# Mutating a minibinder against D-aminoacyl-tRNA deacylase

The target was D-aminoacyl-tRNA deacylase from Bacillota.

Target sequence: MKIIIQRVLSAECVVDGVTSGKIDRGLLVFVGVEEDDTDCDLLIAVKKIPEVRIFKDENGKISLSASDIGGSILLISNFTLCGSVKHGRRPDFISAAKAEKAKEYYDRLIDLISEKLPVQTGVFGASMKITAVNDGPVNIIIYTKEM

Starting binder sequence: GLKTLIALFNGAKGKRILVITEYDGKNAHQKTINLNTGEVKELKFESASVEPIVPLIVVQQMDNVIEKIYDAEKDIYTFYSEDGDILVIEVQ

Predicted structure:
């Protein structure tokens, strides 16, 4: 499972002119589910996403998680994170899960992370317009299979 | 295969956690026991192999890992944290 975490002052996802999800200070999270992902990959993501320490404390040190500050998460399904240009300029997506598995894992991520923090969402499979104010920037890449 | 992973977390500040994961080749049943309080949590999940269960236990129990030692003869993993925590995982 491939994940990009962005520290944001705000983020919003719009589908067909309608807001699907909007957050203030928190995390914009893109998730690419892979064909060989299992519950272990899902559970690693559920643990790491709320707990990554990328927010400043009262002394200006990067020491706080989204959980520590009570931040929100905008969680976006994005299979193109599984894209590779290793063999040419045209990306291949061979490692990406089929739509049914990707949706199942995305829905389970929403449910499990929502037990810990407020979660806003995109729309699976939709064309999404996403706006964000990056804070920093601070961008973290997680590959669950390298954990 | 049938595997049992027995993990013991020894926190530098005295936290003691026992994690027992029983794996049947598809399904895993994990018990997490706080040895200081007696609290037990259970988790059921699927895995295609035993290999991803080790990093899952590490992510669940440990932060700031600075060293990993693997004993291939005994199938024992030892992880050390920056804070002096120790996690030992034996695969049986």
């Amino acid at each position: 499972m491939k994940i990009i975490i962005q520290r944001v002052l705000s983020a919003e996802c719009v589908v067909d002119g309608v807001t699907s999800g909007k957050i203030d200070r928190g995390l914009l999270v893109f998730v690419g589910v892979e064909e060989d992902d299992t519950d272990c990959d899902l559970l690693i993501a559920v643990k790491k996403i709320p707990e990554v320490r990328i927010f400043k404390d009262e002394n200006g040190k990067i020491s706080l998680s989204a959980s520590d500050i009570g931040g929100s998460i905008l969680l976006i399904s994005n299979f193109t994170l599984c894209g590779s240009v290793k063999h040419g300029r045209r990306p291949d997506f061979i490692s990406a899960a089929k739509a049914e598995k990707a949706k199942e894992y995305y829905d389970r991520l929403i449910d499990l992370i929502s037990e810990k923090l407020p979660v806003q969402t995109g729309v699976f499979g939709a064309s999404m317009k996403i706006t964000a104010v990056n804070d920093g920037p601070v961008n973290i890449i997680i590959y669950t299979k390298e954990m | 295969g049938l595997k049992t992973l027995i993990a013991l977390f020894n926190g530098a500040k005295g936290k003691r956690i026992l994690v027992i994961t029983e794996y049947d080749g598809k399904n895993a049943h994990q018990k997490t026991i706080n040895l200081n309080t007696g609290e037990v949590k259970e988790l059921k999940f699927e895995s295609a192999s035993v290999e991803p269960i080790v990093p899952l236990i590490v992510v669940q129990q440990m932060d700031n890992v600075i060293e990993k030692i693997y004993d291939a003869e005994k199938d024992i993993y030892t992880f050390y944290s920056e804070d002096g925590d120790i996690l030992v995982i034996e695969v049986q």

All structures and binding effects described here were predicted by computation, and none were measured.

## The binder's helix, fourth strand and neighbouring loops

The first step mutated binder glutamine 60 to lysine, and the variant was predicted to bind far more weakly than the starting design, which served as the initial reference. Gln60, on the binder's helix, only grazed target Lys47, and lysine did no more. Elsewhere, a hydrogen bond between the backbones of binder Glu46 and target Asp39 disappeared. Placing a positive charge beside Lys47 probably introduced repulsion.

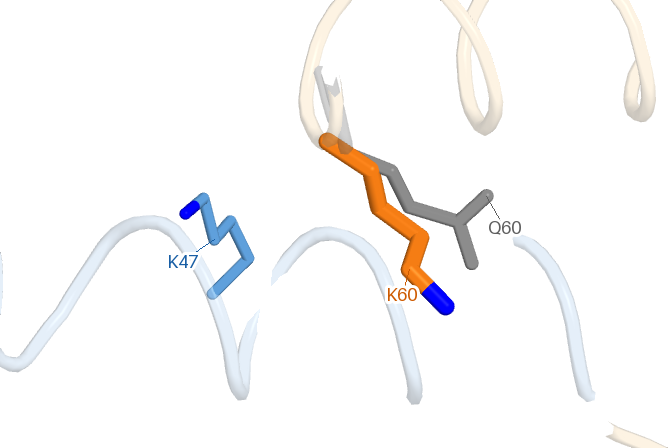
Binder glutamine 60 to lysine beside target Lys47, with the old side chain in gray, the new one in orange and target residues in blue. Here and below, any dashes link polar atoms that lie close in one sampled model; a bond that most other predictions lack is treated as absent in the text.

Next, binder serine 47 was changed to tryptophan. The predicted effect was a much looser hold on the target. Ser47 sat in a loop at the edge of target Thr38 and Cys40. The mutant could not be placed reliably on the target, so its contacts offered no explanation, although the bulky indole may have been hard to accommodate.

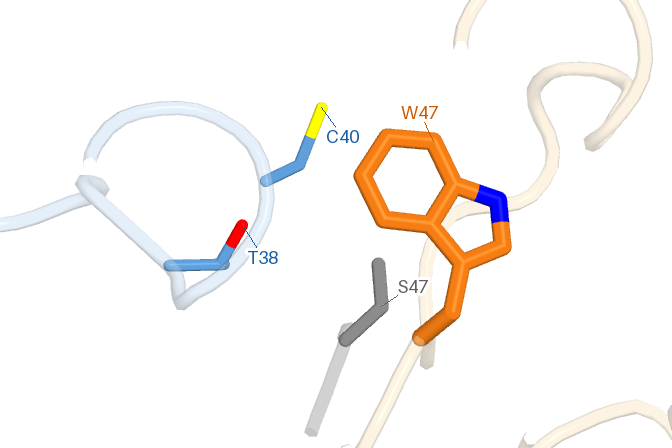
Binder serine 47 to tryptophan, with target Thr38 and Cys40.

The valine 59 to isoleucine form of the binder performed worse than the reference in the prediction. Both side chains reached from the helix to target Ile44, Lys47, Lys48 and Met147, but in the mutant, binder Leu56 no longer rested against Ile44. The extra carbon found no new partner and may have disturbed the fit one helical turn away.

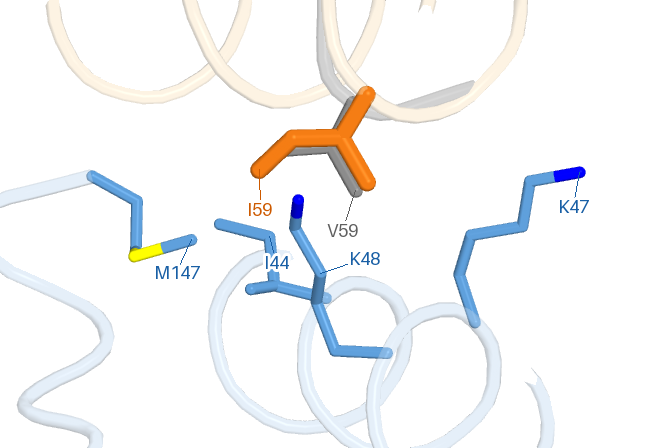
Binder valine 59 to isoleucine among target Ile44, Lys47, Lys48 and Met147.

With aspartate 63 mutated to alanine, the binder was expected to hold the target about as tightly as the reference. Asp63, in a loop, had formed a salt bridge with target Arg53, whereas alanine made no lasting contact. The bridge apparently contributed little, as often happens when water competes for charged groups. Aspartate was retained.

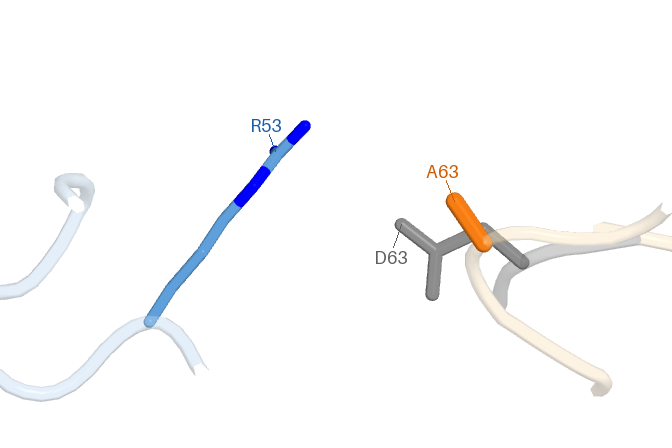
Binder aspartate 63 to alanine, with target Arg53.

On mutation of binder phenylalanine 45 to threonine, predicted binding deteriorated sharply. From the fourth strand, Phe45 had laid its ring against target Asp39, Cys40 and Leu43. The threonine variant gave no dependable bound arrangement. A small polar side chain presumably could not replace the broad nonpolar surface that the ring presented to this target helix.

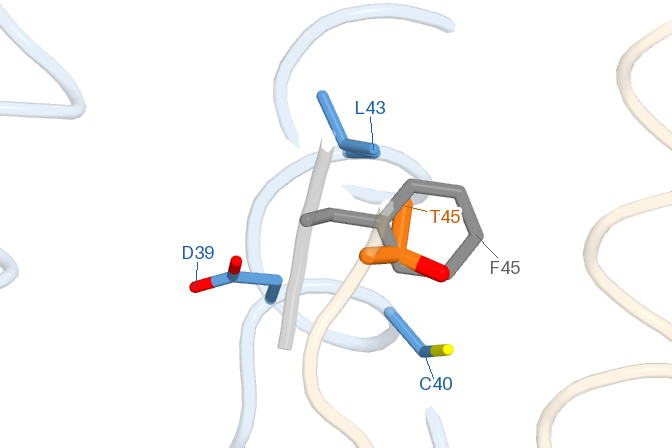
Binder phenylalanine 45 to threonine, with target Asp39, Cys40 and Leu43.

## The loop facing target Thr38

The variant carrying binder alanine 48 to valine behaved in the model as roughly equivalent to the reference. Ala48 scarcely reached target Thr38, while valine packed against it. However, the hydrogen bond joining the backbones of binder Glu46 and target Asp39 was lost, perhaps offsetting the gain. The mutation was not kept.

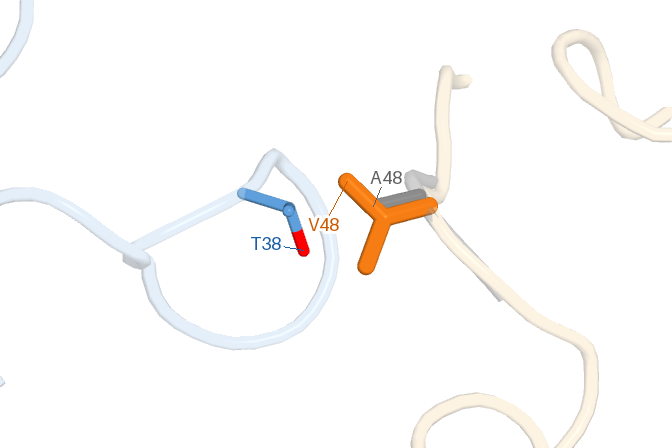
Binder alanine 48 to valine beside target Thr38.

Changing binder alanine 48 to glutamate left the predicted hold neither clearly tighter nor looser. Glutamate also lay against target Thr38, but the same backbone hydrogen bond was lost, along with the contact between binder Leu56 and target Ile44. Reaching Thr38 again brought no net benefit, and the starting design remained the reference.

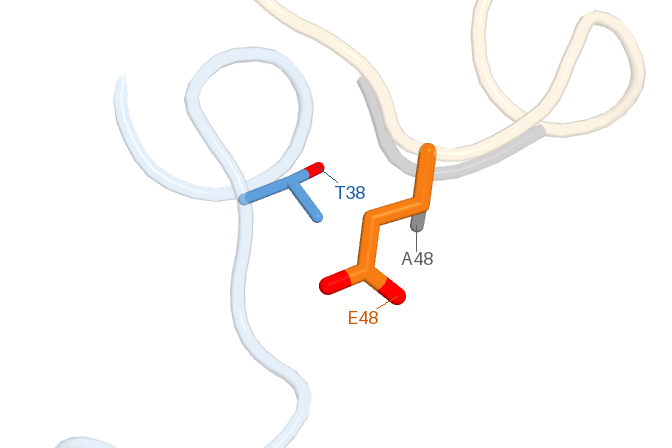
Binder alanine 48 to glutamate beside target Thr38.

The alanine 48 to asparagine form of the binder was predicted to perform better than the reference, and it replaced it. Asn48 packed against target Thr38 as valine and glutamate had, but no contact was given up elsewhere. Its compact, neutral amide may have suited this polar target loop without straining the rest of the interface.

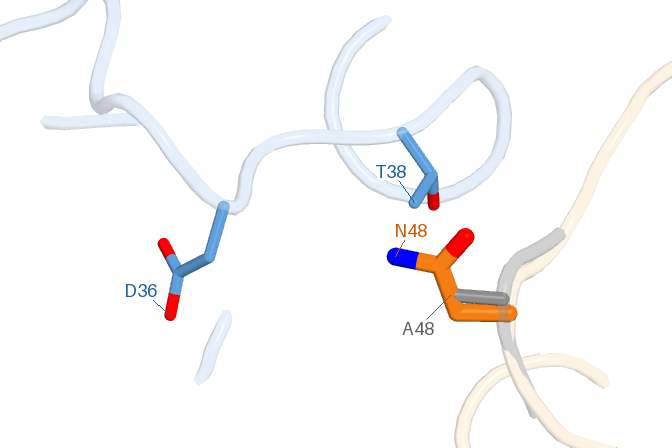
Binder alanine 48 to asparagine, with target Asp36 and Thr38.

## Along the binder's helix

With glutamine 60 mutated to tyrosine, the binder was predicted to grip the target more tightly. Where glutamine had merely brushed target Lys47, tyrosine packed against both Lys47 and target Leu43 and formed a hydrogen bond to the Leu43 backbone. Tyrosine plausibly suited the site because its ring can cover leucine and the hydrocarbon stem of lysine while its hydroxyl meets a polar backbone group. Tyr60 joined Asn48 in the reference.

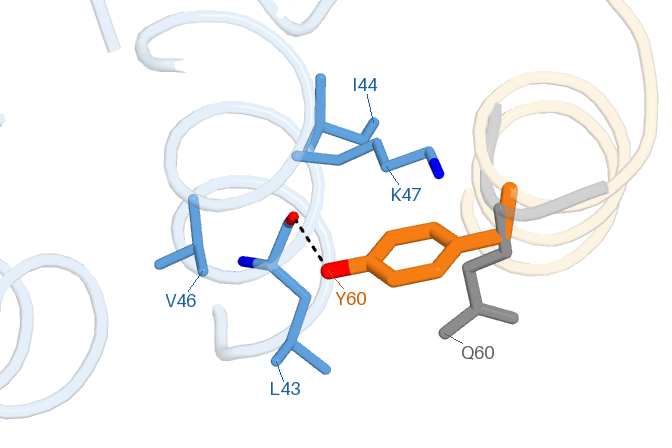
Binder glutamine 60 to tyrosine, with target Leu43, Ile44, Val46 and Lys47.

When binder valine 59 was mutated to glutamine, computed binding deteriorated. In this reference, Val59 rested on target Lys47 and Lys48. Glutamine instead lay against target Ile44 and Met147 and hydrogen-bonded to Lys48. The new bond apparently did not repay the lost packing or the cost of confining a flexible, polar side chain, and valine stayed.

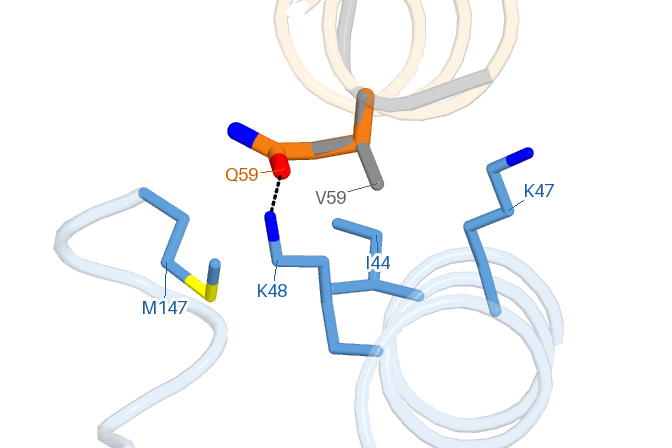
Binder valine 59 to glutamine among target Ile44, Lys47, Lys48 and Met147.

The next step changed binder proline 52 to glutamate, and the variant behaved in the model as an improved binder. Pro52, early in the helix, had touched target Cys40. Glutamate preserved that contact and added both packing and a hydrogen bond with target Thr38. These gains seemed to outweigh the approach of its negative charge to target Asp41. The reference now carried Asn48, Glu52 and Tyr60.

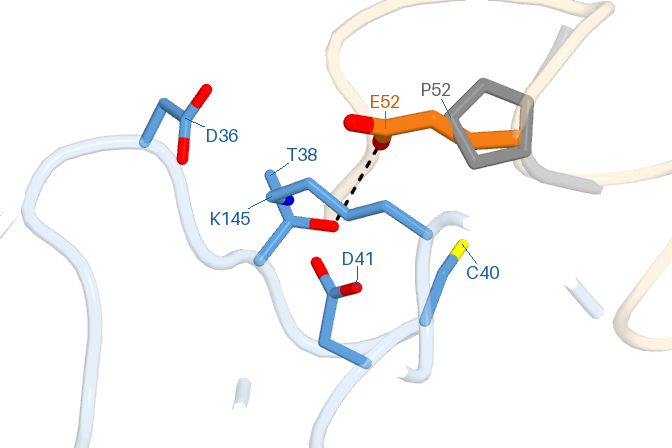
Binder proline 52 to glutamate, with target Asp36, Thr38, Cys40, Asp41 and Lys145.

Binder tyrosine 60 was then changed to arginine, and the predicted hold became far looser. Arginine lost the packing and backbone hydrogen bond at target Leu43 and only skimmed target Lys47. Together with the earlier lysine result, this suggested that a positive side chain was poorly matched to the surroundings of Lys47.

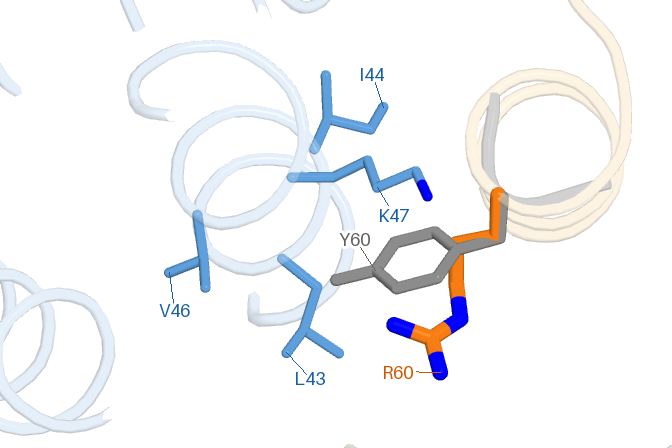
Binder tyrosine 60 to arginine, with target Leu43, Ile44, Val46 and Lys47.

The proline 55 to valine form of the binder was computed to perform on a par with the reference. Valine turned proline's marginal contact with target Met147 into real packing. At the same time, binder Glu52 stopped packing against target Thr38, and binder Leu56 against target Cys40. The mutation appeared to trade one patch of contact for another and was not adopted.

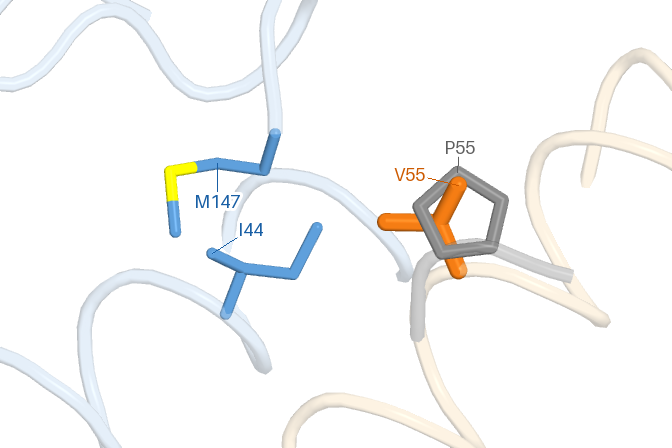
Binder proline 55 to valine, with target Ile44 and Met147.

With leucine 56 mutated to isoleucine, the binder was expected to attach more loosely. Isoleucine kept leucine's contacts with target Cys40 and Leu43 and added target Ile44, while the binder's own Leu43 came to rest against target Leu43. Binder Glu52, however, lost its packing with target Thr38. The contacts alone did not clearly explain the decline; branching close to the backbone may have fitted this helix less well.

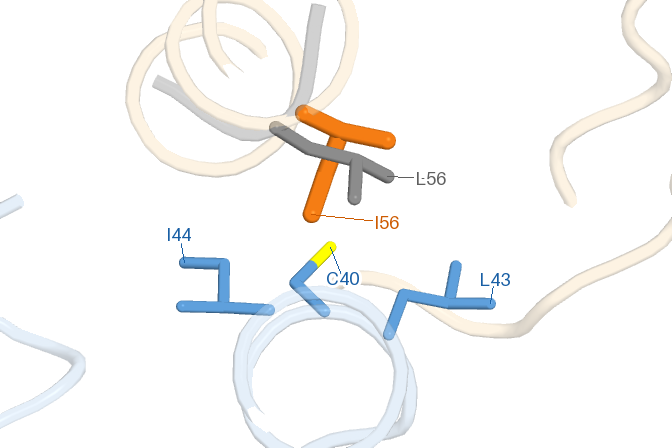
Binder leucine 56 to isoleucine, with target Cys40, Leu43 and Ile44.

On mutation of binder tyrosine 60 to histidine, predicted binding fell below that of the reference. The smaller ring still lay against target Leu43 and Lys47 but lacked the hydrogen bond to the Leu43 backbone. Packing between binder Glu52 and target Thr38 also lapsed. The comparison suggested that tyrosine's reach and hydroxyl mattered in addition to its aromatic ring.

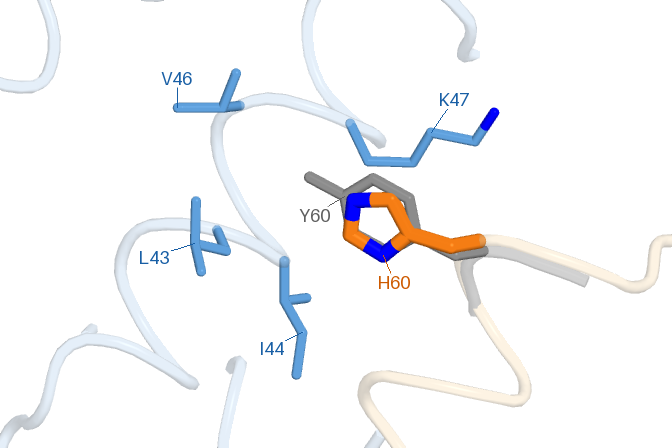
Binder tyrosine 60 to histidine, with target Leu43, Ile44, Val46 and Lys47.

The variant with binder glutamate 52 mutated to histidine was modelled as a severely compromised binder. Histidine stayed against target Cys40 but surrendered the hydrogen bond and packing at target Thr38, and binder Val59 lost its contact with target Met147. Neither removing the negative charge near target Asp41 nor regaining the salt bridge from binder Asp63 to target Arg53 compensated, which pointed to Thr38 as a valuable partner.

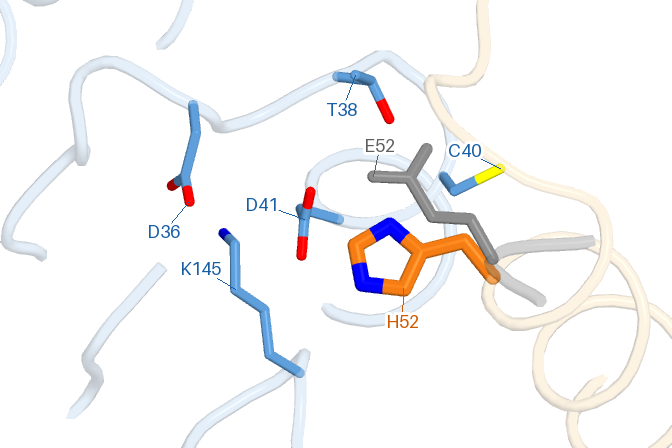
Binder glutamate 52 to histidine, with target Asp36, Thr38, Cys40, Asp41 and Lys145.

Changing binder tyrosine 60 to alanine loosened the predicted hold. The methyl group hardly reached target Lys47 and supplied none of tyrosine's packing or hydrogen bonding, and the return of the bridge between binder Asp63 and target Arg53 did not rescue it. The penalty was smaller than for arginine, consistent with positive charge carrying a cost beyond the loss of the ring.

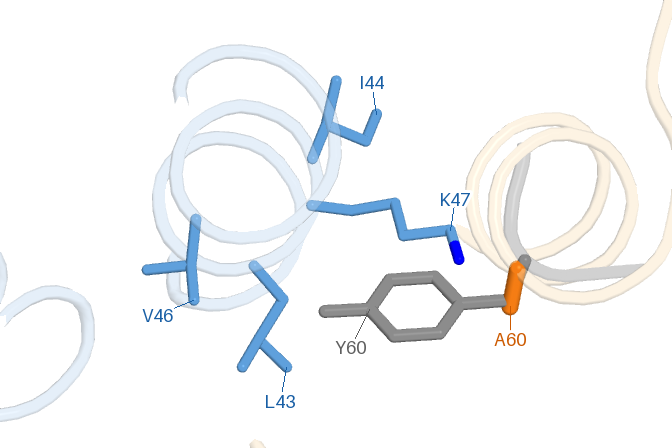
Binder tyrosine 60 to alanine, with target Leu43, Ile44, Val46 and Lys47.

The proline 55 to tryptophan form of the binder performed about as well as the reference in the prediction. Tryptophan settled against target Met147, which proline had only brushed, and binder Asn48 gained a hydrogen bond to the backbone of target Asp36. In exchange, binder Glu52, Leu56 and Val59 lost their packing with target Thr38, Cys40 and Met147, respectively. As with valine, gains and losses seemed to cancel, and proline remained.

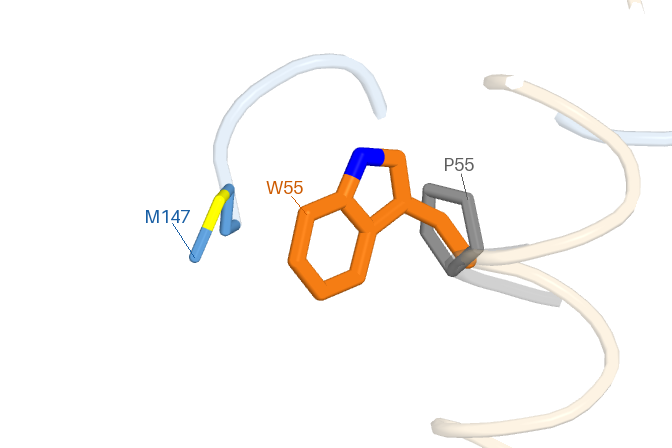
Binder proline 55 to tryptophan beside target Met147.

With glutamate 52 mutated to tryptophan, the binder was predicted to hold the target far more loosely. The indole lay against target Cys40 and Lys145, but glutamate's hydrogen bond and packing with target Thr38 were gone. Both aromatic replacements had thus given up Thr38, suggesting that a well-placed polar group mattered more here than bulk.

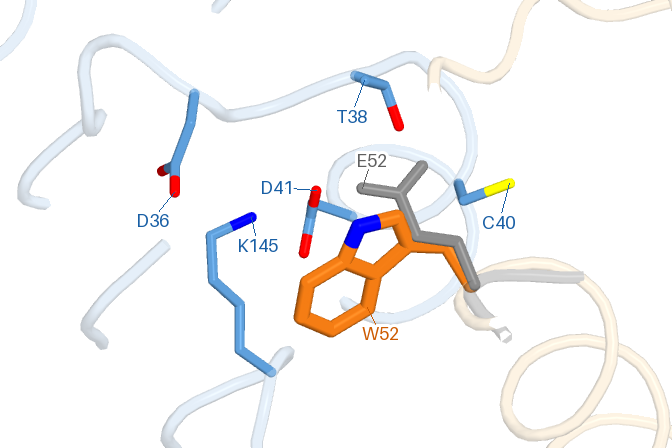
Binder glutamate 52 to tryptophan, with target Asp36, Thr38, Cys40, Asp41 and Lys145.

## The interface as a whole

The best design combined alanine 48 to asparagine, proline 52 to glutamate and glutamine 60 to tyrosine. It was predicted to bind far better than the starting design, and its interface was modelled with confidence.

Final binder sequence: GLKTLIALFNGAKGKRILVITEYDGKNAHQKTINLNTGEVKELKFESNSVEEIVPLIVVYQMDNVIEKIYDAEKDIYTFYSEDGDILVIEVQ

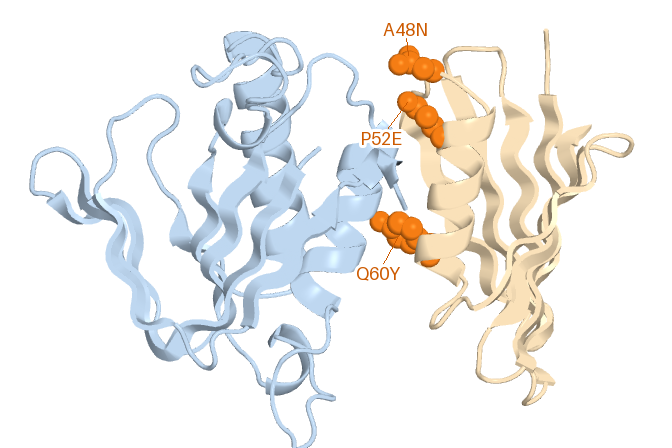
The final complex, with the target in pale blue, the binder in pale orange and the side chains that differ from the start as orange spheres.

The predictions favored a binder that covered the target helix from Asp39 to Lys48 with closely fitting, largely nonpolar side chains. Binder Phe45 supplied a broad ring over target Asp39, Cys40 and Leu43, with binder Glu46 adding a backbone hydrogen bond to Asp39. On the binder's helix, leucine was preferred to isoleucine at position 56, and compact valine to isoleucine or glutamine at 59. Position 60 was best served by tyrosine, which both packed against the target helix and hydrogen-bonded to its backbone.

At target Thr38, the predictions favored polar partners: asparagine at binder position 48 and a hydrogen-bonding glutamate at 52. They disfavored positive charge at 60, aromatic rings at 52, tryptophan at 47 and threonine in place of Phe45. The salt bridge at binder position 63 and extra packing at 55 made little difference. Across these steps, a new contact improved predicted binding only when the existing ones survived alongside it.